# Fitting a minibinder to a halobacterial DUF4065 protein

The surface covered by this binder combines tyrosine-rich loops, parts of several helices and a stretch of beta strand, with acidic side chains scattered among them. It belongs to the target, a DUF4065 domain-containing protein from Halobacteria, and the sequence here may represent just one domain.

Target sequence: MHKRLIPLTLAFVGDENPIDGRTRLQKMVFVVQQELVNSGHLNENQLYEFFAYDYGPFSKELAEDIDQMIEARLLDEEEVEYDDDGNIKYLYNLEPDGRELVEQELTAKDVEKVVEKATQIKERFNGDLSLPEVIDEVYAEYPEYAENSVY

Starting binder, 64 residues with three helices: METAAERVIRELKERLRNGEPVSVEELKRFNQEFAADGGDPSQREQLLVVMENIENRGLLKYYQ

All structures and effects described here come from computational predictions of the interface, not from measurements. Each candidate carries mutations in the binder and is compared with the template, the best design up to that point.

## Around the target's Tyr55 loop and Ile88 strand

Problem: What does p.Met51Ile, a hydrophobic swap in helix 3, do?

Solution: It is predicted to impair binding severely. The binder's Met51 rests against target Tyr55, and with isoleucine no reliable bound arrangement emerges. A shorter, beta-branched side chain probably cannot follow flexible methionine's path to the ring.

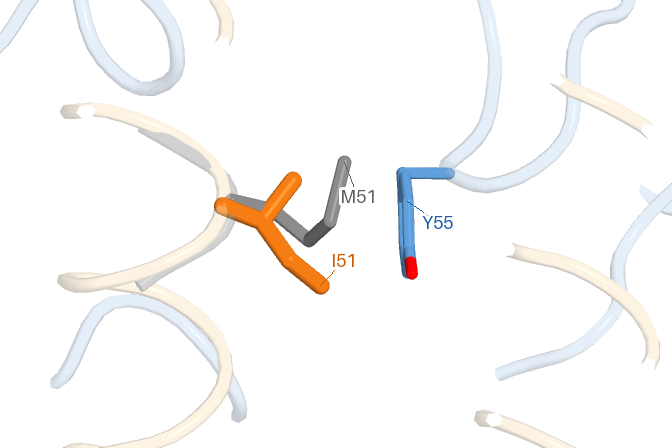
The p.Met51Ile site, with the old side chain in gray, the new one in orange and target Tyr55 in blue. Dashes in these pictures mark polar contacts in a single prediction; the text follows the consensus of the predictions, so the two can differ.

Problem: How does p.Asn31Met, in helix 2, fare?

Solution: The modelled interaction gets much weaker. The binder's Asn31 hydrogen-bonds to target Asp54 and Tyr55 and lies against the latter. Methionine lacks the amide that makes those bonds, which may be why this candidate cannot be placed with confidence.

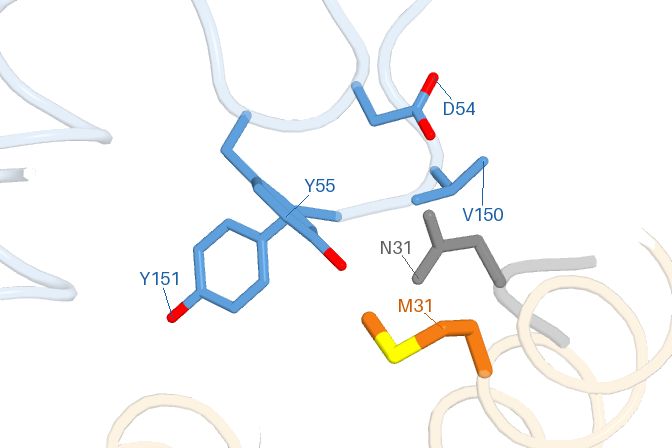
The mutation p.Asn31Met beside target Asp54, Tyr55, Val150 and Tyr151.

Problem: What follows when p.Asn53Asp adds a negative charge to helix 3?

Solution: Predicted binding is impaired. Aspartate keeps asparagine's hydrogen bond to the backbone of target Ile88 and adds one to Tyr90. Elsewhere, however, binder Leu27 and Asn31 lose target Asp54, and binder Leu47 loses target Tyr151. The local gain apparently fails to cover those losses.

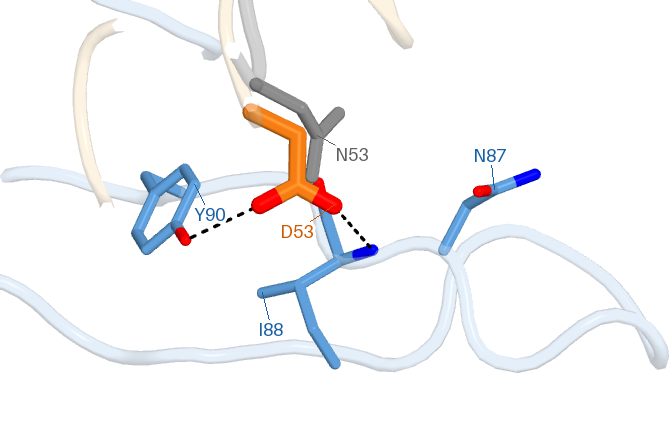
Target Asn87, Ile88 and Tyr90 around p.Asn53Asp.

## Along the middle of helix 3

Problem: What is the effect of an aromatic ring introduced by p.Leu48Phe?

Solution: The modelled interaction weakens sharply. Binder Leu48 nestles among target Tyr55, Leu131, Pro132, Ile135 and Tyr151, whereas the phenylalanine candidate finds no convincing fit. This hydrophobic pocket seems to select for shape as well as greasiness.

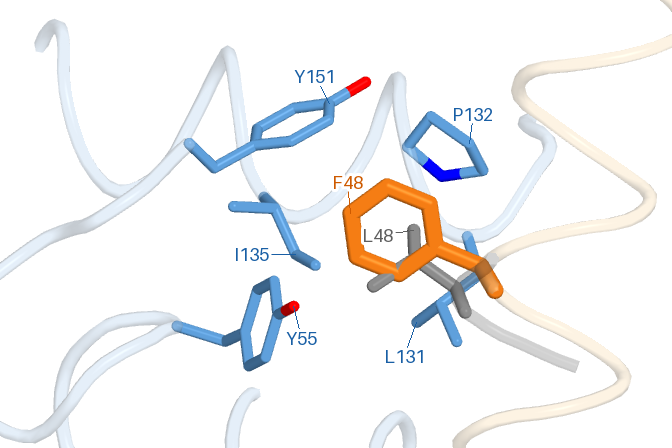
The mutation p.Leu48Phe among target Tyr55, Leu131, Pro132, Ile135 and Tyr151.

Problem: How does the neighboring position respond to p.Val49Trp?

Solution: This mutation is predicted to impair binding. Valine touches target Tyr82 and Asn87, but tryptophan keeps only Tyr82. Binder Leu27 and Leu47 also part from target Asp54 and Tyr151, respectively, suggesting that the bulky ring disturbs how the binder sits.

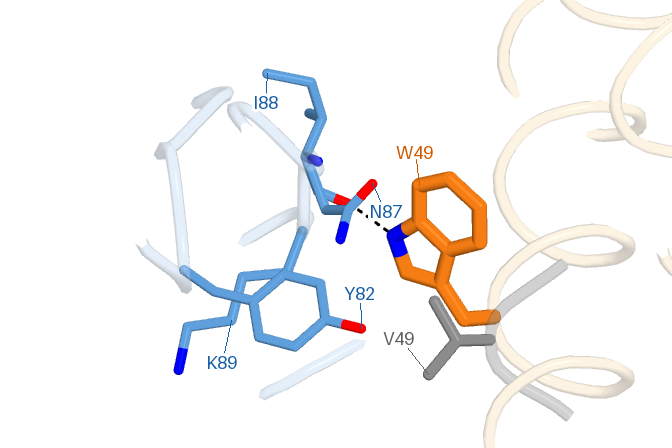
A view of p.Val49Trp with target Tyr82, Asn87, Ile88 and Lys89.

Problem: What happens with p.Glu52Ala, a turn further along?

Solution: The modelled interaction becomes far weaker. Binder Glu52 lies against target Gly21 and hydrogen-bonds to the backbone of Arg22 and Thr23, as well as to the Thr23 side chain. Alanine's methyl group can make none of these bonds, and the binder's placement becomes uncertain, consistent with the loss of a polar anchor.

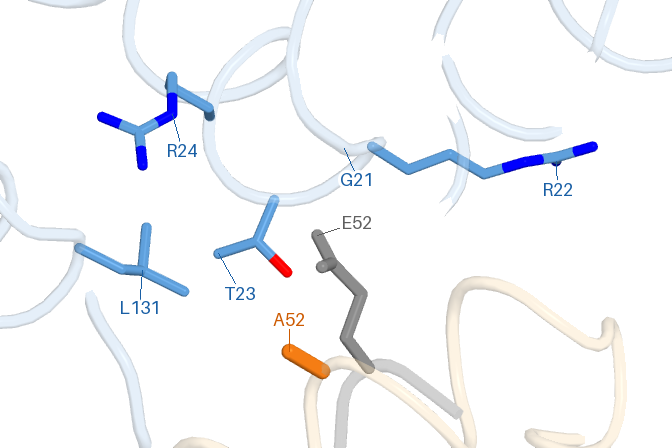
Target Gly21, Arg22, Thr23, Arg24 and Leu131 near p.Glu52Ala.

## The binder's tail and the target's C-terminal end

Problem: How does p.Tyr63Pro, in the binder's tail, compare with the template?

Solution: It impairs predicted binding. Binder Tyr63 only grazes target Tyr53 and Lys60, and proline makes no lasting contact. Such light contacts explain little, though proline may also restrict the tail's backbone.

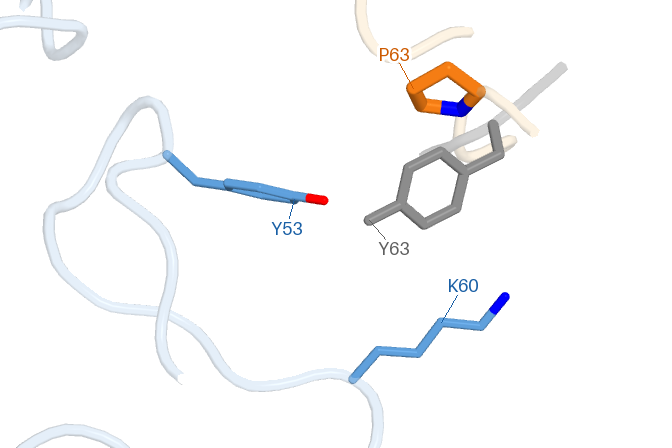
The p.Tyr63Pro site with target Tyr53 and Lys60.

Problem: What comes of p.Gln32Glu, which turns an amide in helix 2 into an acid?

Solution: It is predicted to improve binding, and this candidate becomes the template. Both side chains lean on target Val150. Meanwhile binder Glu52 settles against target Thr23, giving up Gly21 and the backbone bond to Arg22. These small exchanges do not clearly explain the gain.

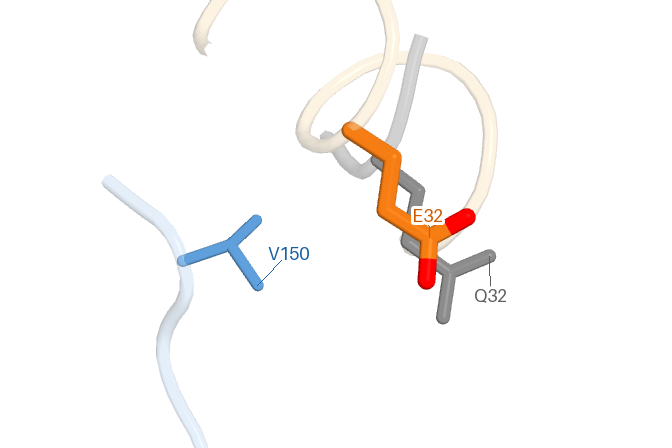
The mutation p.Gln32Glu next to target Val150.

Problem: What does a positive charge in the tail, from p.Tyr62Arg, do?

Solution: The modelled interaction gets much weaker. Arginine retains tyrosine's contact with target Tyr53 and adds a salt bridge to Asp54. Yet binder Asn31 loses its hold on target Tyr55, and binder Leu27 leaves target Asp54, as helix 2 picks up contacts with target Val150. The new bridge seems to come at the expense of a more valuable arrangement.

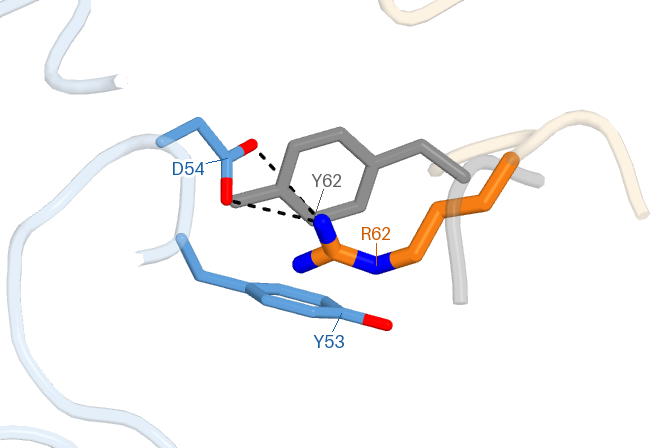
Target Tyr53 and Asp54 beside p.Tyr62Arg.

Problem: How does p.Arg44Gly, early in helix 3, turn out?

Solution: Binding is predicted to be greatly impaired. Binder Arg44 forms a salt bridge with target Asp136, lies along Pro132 and Tyr151, and hydrogen-bonds to Tyr151. Glycine merely brushes Pro132, the binder shifts, and its Asn31 loses target Tyr55. Both arginine's charged tip and its long stem probably matter, and glycine may also loosen the helix.

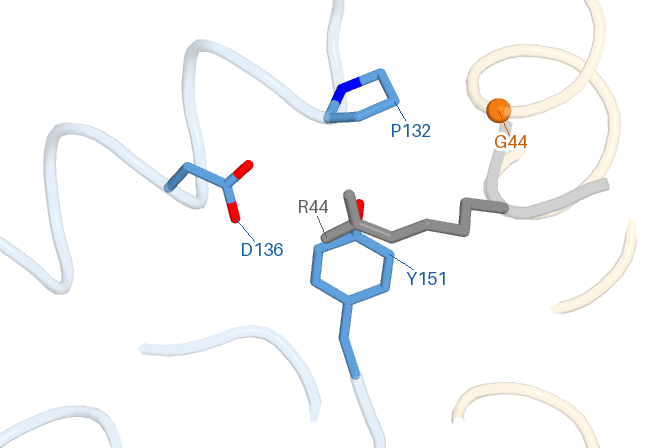
The p.Arg44Gly site with target Pro132, Asp136 and Tyr151.

Problem: What results from p.Leu16His/p.Pro41Leu, in helices 1 and 3?

Solution: Together they weaken the modelled interaction. Binder position 16 scarcely reaches target Asn87 with either side chain. Leucine at 41 turns a glancing contact with target Pro132 into packing against Pro132 and Glu133, while binder Arg44 loses its backbone hydrogen bond with target Tyr151. This candidate alone cannot show which mutation is responsible.

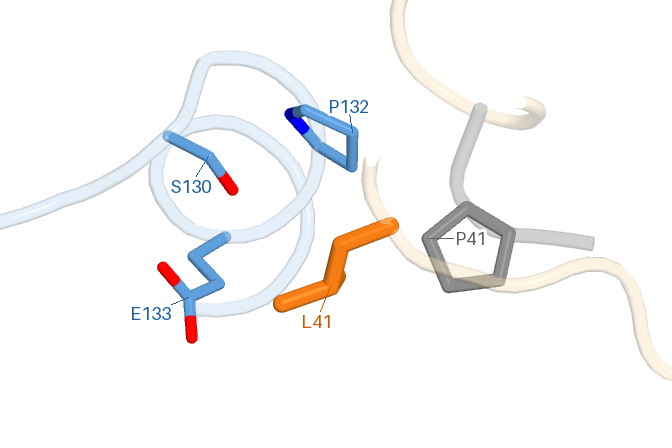
The p.Pro41Leu mutation of this pair, with target Ser130, Pro132 and Glu133.

Problem: And what of p.Pro41Leu/p.Tyr62Arg, in helix 3 and the tail?

Solution: The pair is predicted to impair binding. Binder Leu41 again meets target Pro132 and Glu133, and binder Arg62 pairs with target Asp54 but leaves Tyr53. The binder moves, separating its Asn31 from target Tyr55. The setback is smaller than with p.Tyr62Arg alone, hinting that leucine partly compensates.

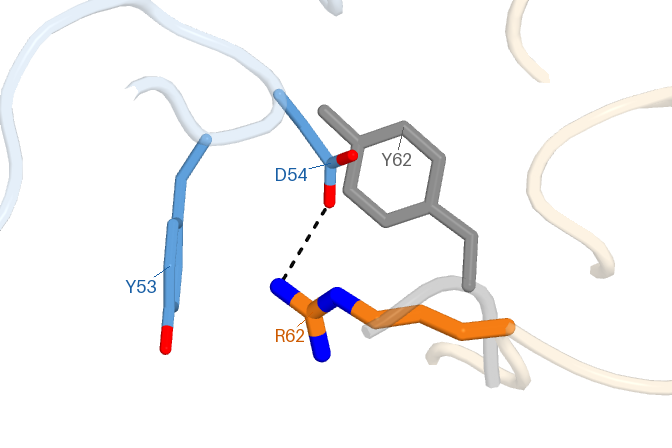
The p.Tyr62Arg site near target Tyr53 and Asp54, with the old binder overlaid on the new pose.

## Helices 2 and 3 around target Asp54 and Tyr55

Problem: How does helix 2 respond to p.Asn31Trp?

Solution: A large impairment of binding is predicted. The template's Asn31 touches and hydrogen-bonds to target Tyr55, while the tryptophan candidate has no dependable docking position. Since methionine fares similarly, the site appears to call for a compact polar side chain.

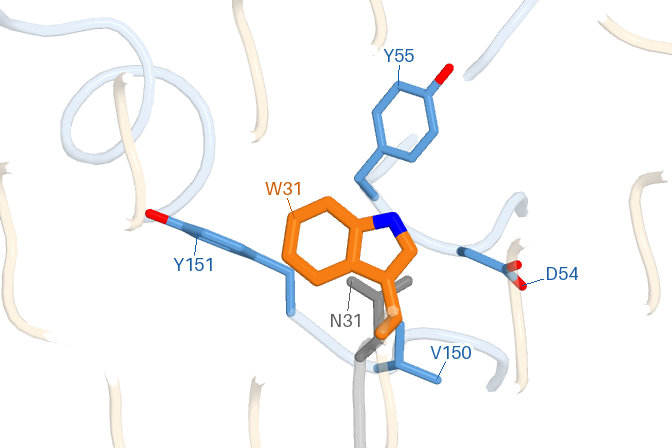
Target Asp54, Tyr55, Val150 and Tyr151 around p.Asn31Trp.

Problem: What happens when p.Leu48Ala puts a smaller side chain in helix 3?

Solution: The modelled interaction gets far weaker. Alanine is presumably too short to fill leucine's pocket between target Tyr55, Leu131, Pro132, Ile135 and Tyr151, and no trustworthy complex emerges. Taken with phenylalanine, this suggests a narrow tolerance for size and shape.

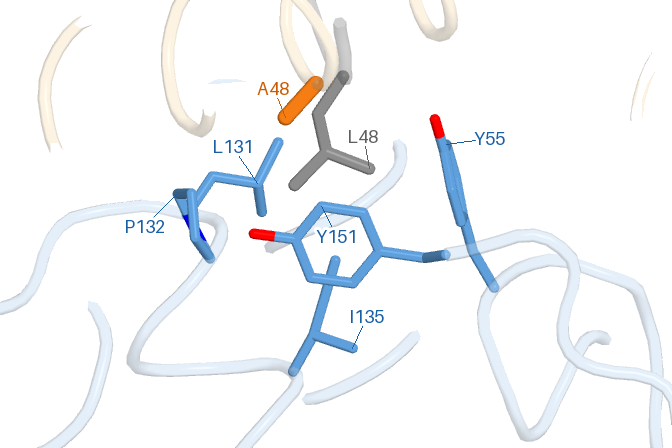
A view of p.Leu48Ala amid target Tyr55, Leu131, Pro132, Ile135 and Tyr151.

Problem: What is the effect of p.Leu27Lys, a positive charge on helix 2?

Solution: It is predicted to impair binding. Leucine simply rests on target Asp54, whereas lysine also forms a salt bridge with it and reaches Tyr55. Despite further gains by binder Asn31 and Glu52, target Tyr151 loses contact with binder Leu47 and its backbone bond with binder Arg44, and binder Tyr62 leaves target Tyr53. Again, pairing with target Asp54 appears to carry costs elsewhere.

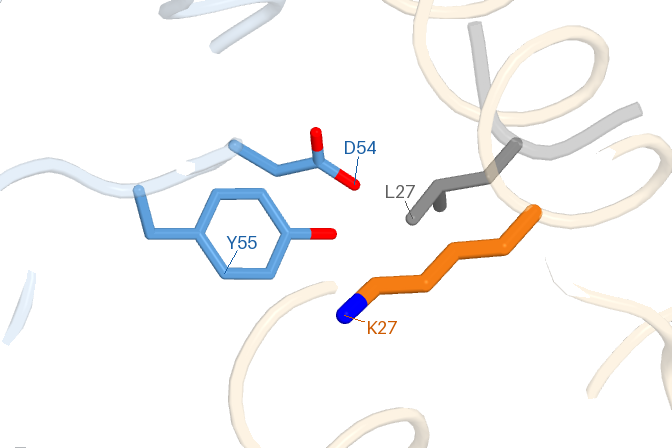
The mutation p.Leu27Lys beside target Asp54 and Tyr55.

## The interface rim and the first turns of helix 3

Problem: How does p.Val24Glu/p.Gly39Pro, in helix 2 and the following loop, fare?

Solution: The modelled interaction gets stronger, and both mutations join p.Gln32Glu in the template. Neither position steadily contacts the target, before or after. Binder Glu52 trades packing and a hydrogen bond with target Thr23 for Gly21 and the Arg22 backbone. Proline might stiffen the loop, or glutamate might suit the helix surface, but the contacts give no clear cause and neither mutation can be credited alone.

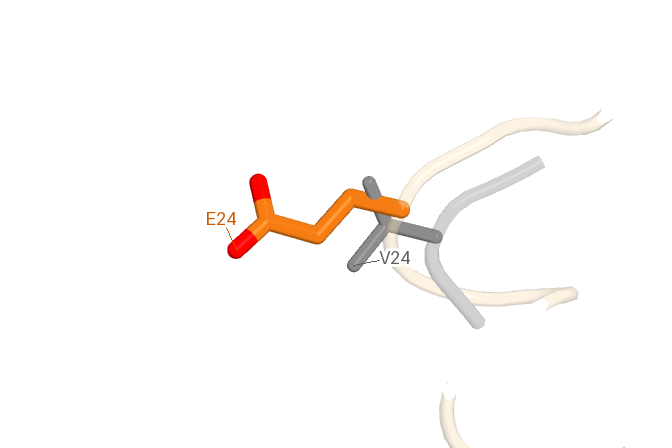
The p.Val24Glu site, with no target residue near enough to draw.

Problem: What does p.Pro41Leu do by itself on this template?

Solution: It is predicted to improve binding and is carried forward. Proline has no persistent target contact here, while leucine reaches target Pro132 and Glu133, and binder Lys13 gains packing against target Asp85. Leucine probably extends the buried surface. In hindsight, its earlier partners were the likely liabilities, although the template has since changed.

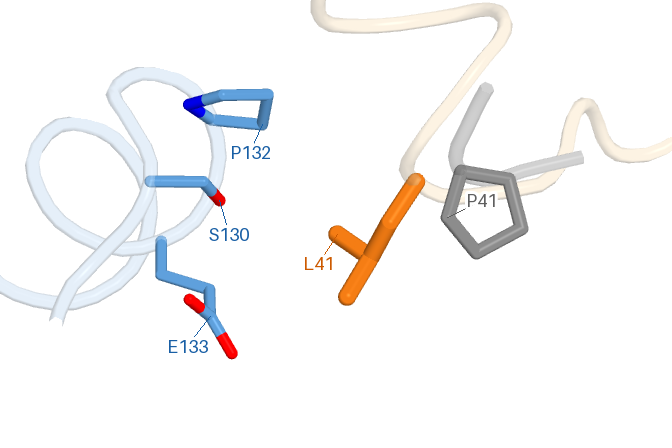
Target Ser130, Pro132 and Glu133 around p.Pro41Leu.

Problem: What follows from p.Leu47Phe, further along helix 3?

Solution: The modelled interaction weakens greatly. Leucine lies against target Tyr151, but phenylalanine contacts Tyr55 instead. Helix 2 gains some contacts with target Asp54 and Val150, yet binder Lys28 loses its salt bridge to that aspartate, binder Leu27 loses its packing there, and binder Arg44 loses its backbone bond with target Tyr151. The ring may be too bulky to preserve the template's fit.

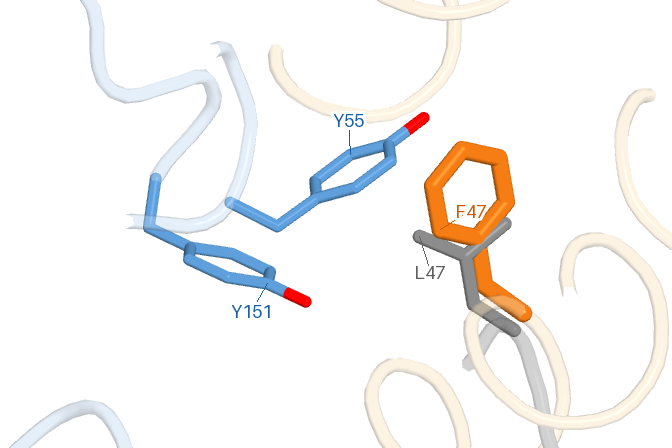
The mutation p.Leu47Phe with target Tyr55 and Tyr151.

## The interface as a whole

The best design carries p.Val24Glu/p.Gln32Glu/p.Gly39Pro/p.Pro41Leu. Its modelled interaction is much stronger than the starting binder's, and its interface is predicted with confidence.

Its sequence: METAAERVIRELKERLRNGEPVSEEELKRFNEEFAADGPDLSQREQLLVVMENIENRGLLKYYQ

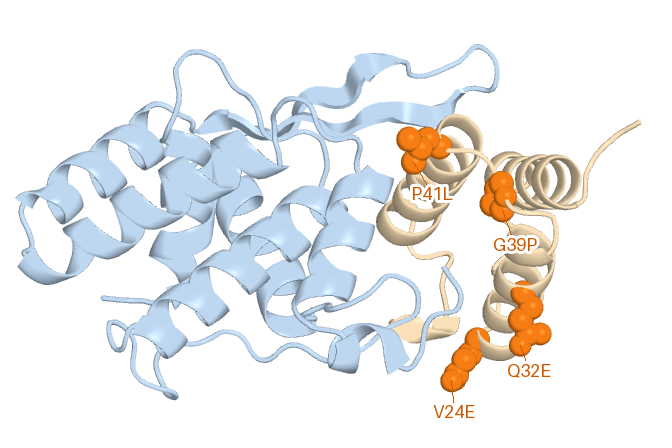
The whole final complex, with the target in pale blue, the binder in pale orange and side chains that differ from the start as orange spheres.

For this target, the predictions favor an interface built on binder helix 3. Leu48 supplies a medium-sized aliphatic side chain for the hydrophobic pocket, flanked by binder Leu47 on target Tyr151 and flexible binder Met51 on target Tyr55. Polar anchors surround them: a compact amide at binder position 31 for target Tyr55, arginine at 44 for target Asp136 and Tyr151, glutamate at 52 for the backbone around target Arg22, and neutral asparagine at 53 for target Ile88.

At the binder's rim, the predictions favor leucine at 41, glutamate at 32, tyrosines at 62 and 63, and Glu24 with Pro39 as a pair. They disfavor bulky replacements at 31, 47, 48 and 49, isoleucine at 51, and trimming the side chains at 44, 48 or 52. They also disfavor positive charges at 27 or 62, where a new salt bridge to target Asp54 comes with lost contacts to the target's tyrosines.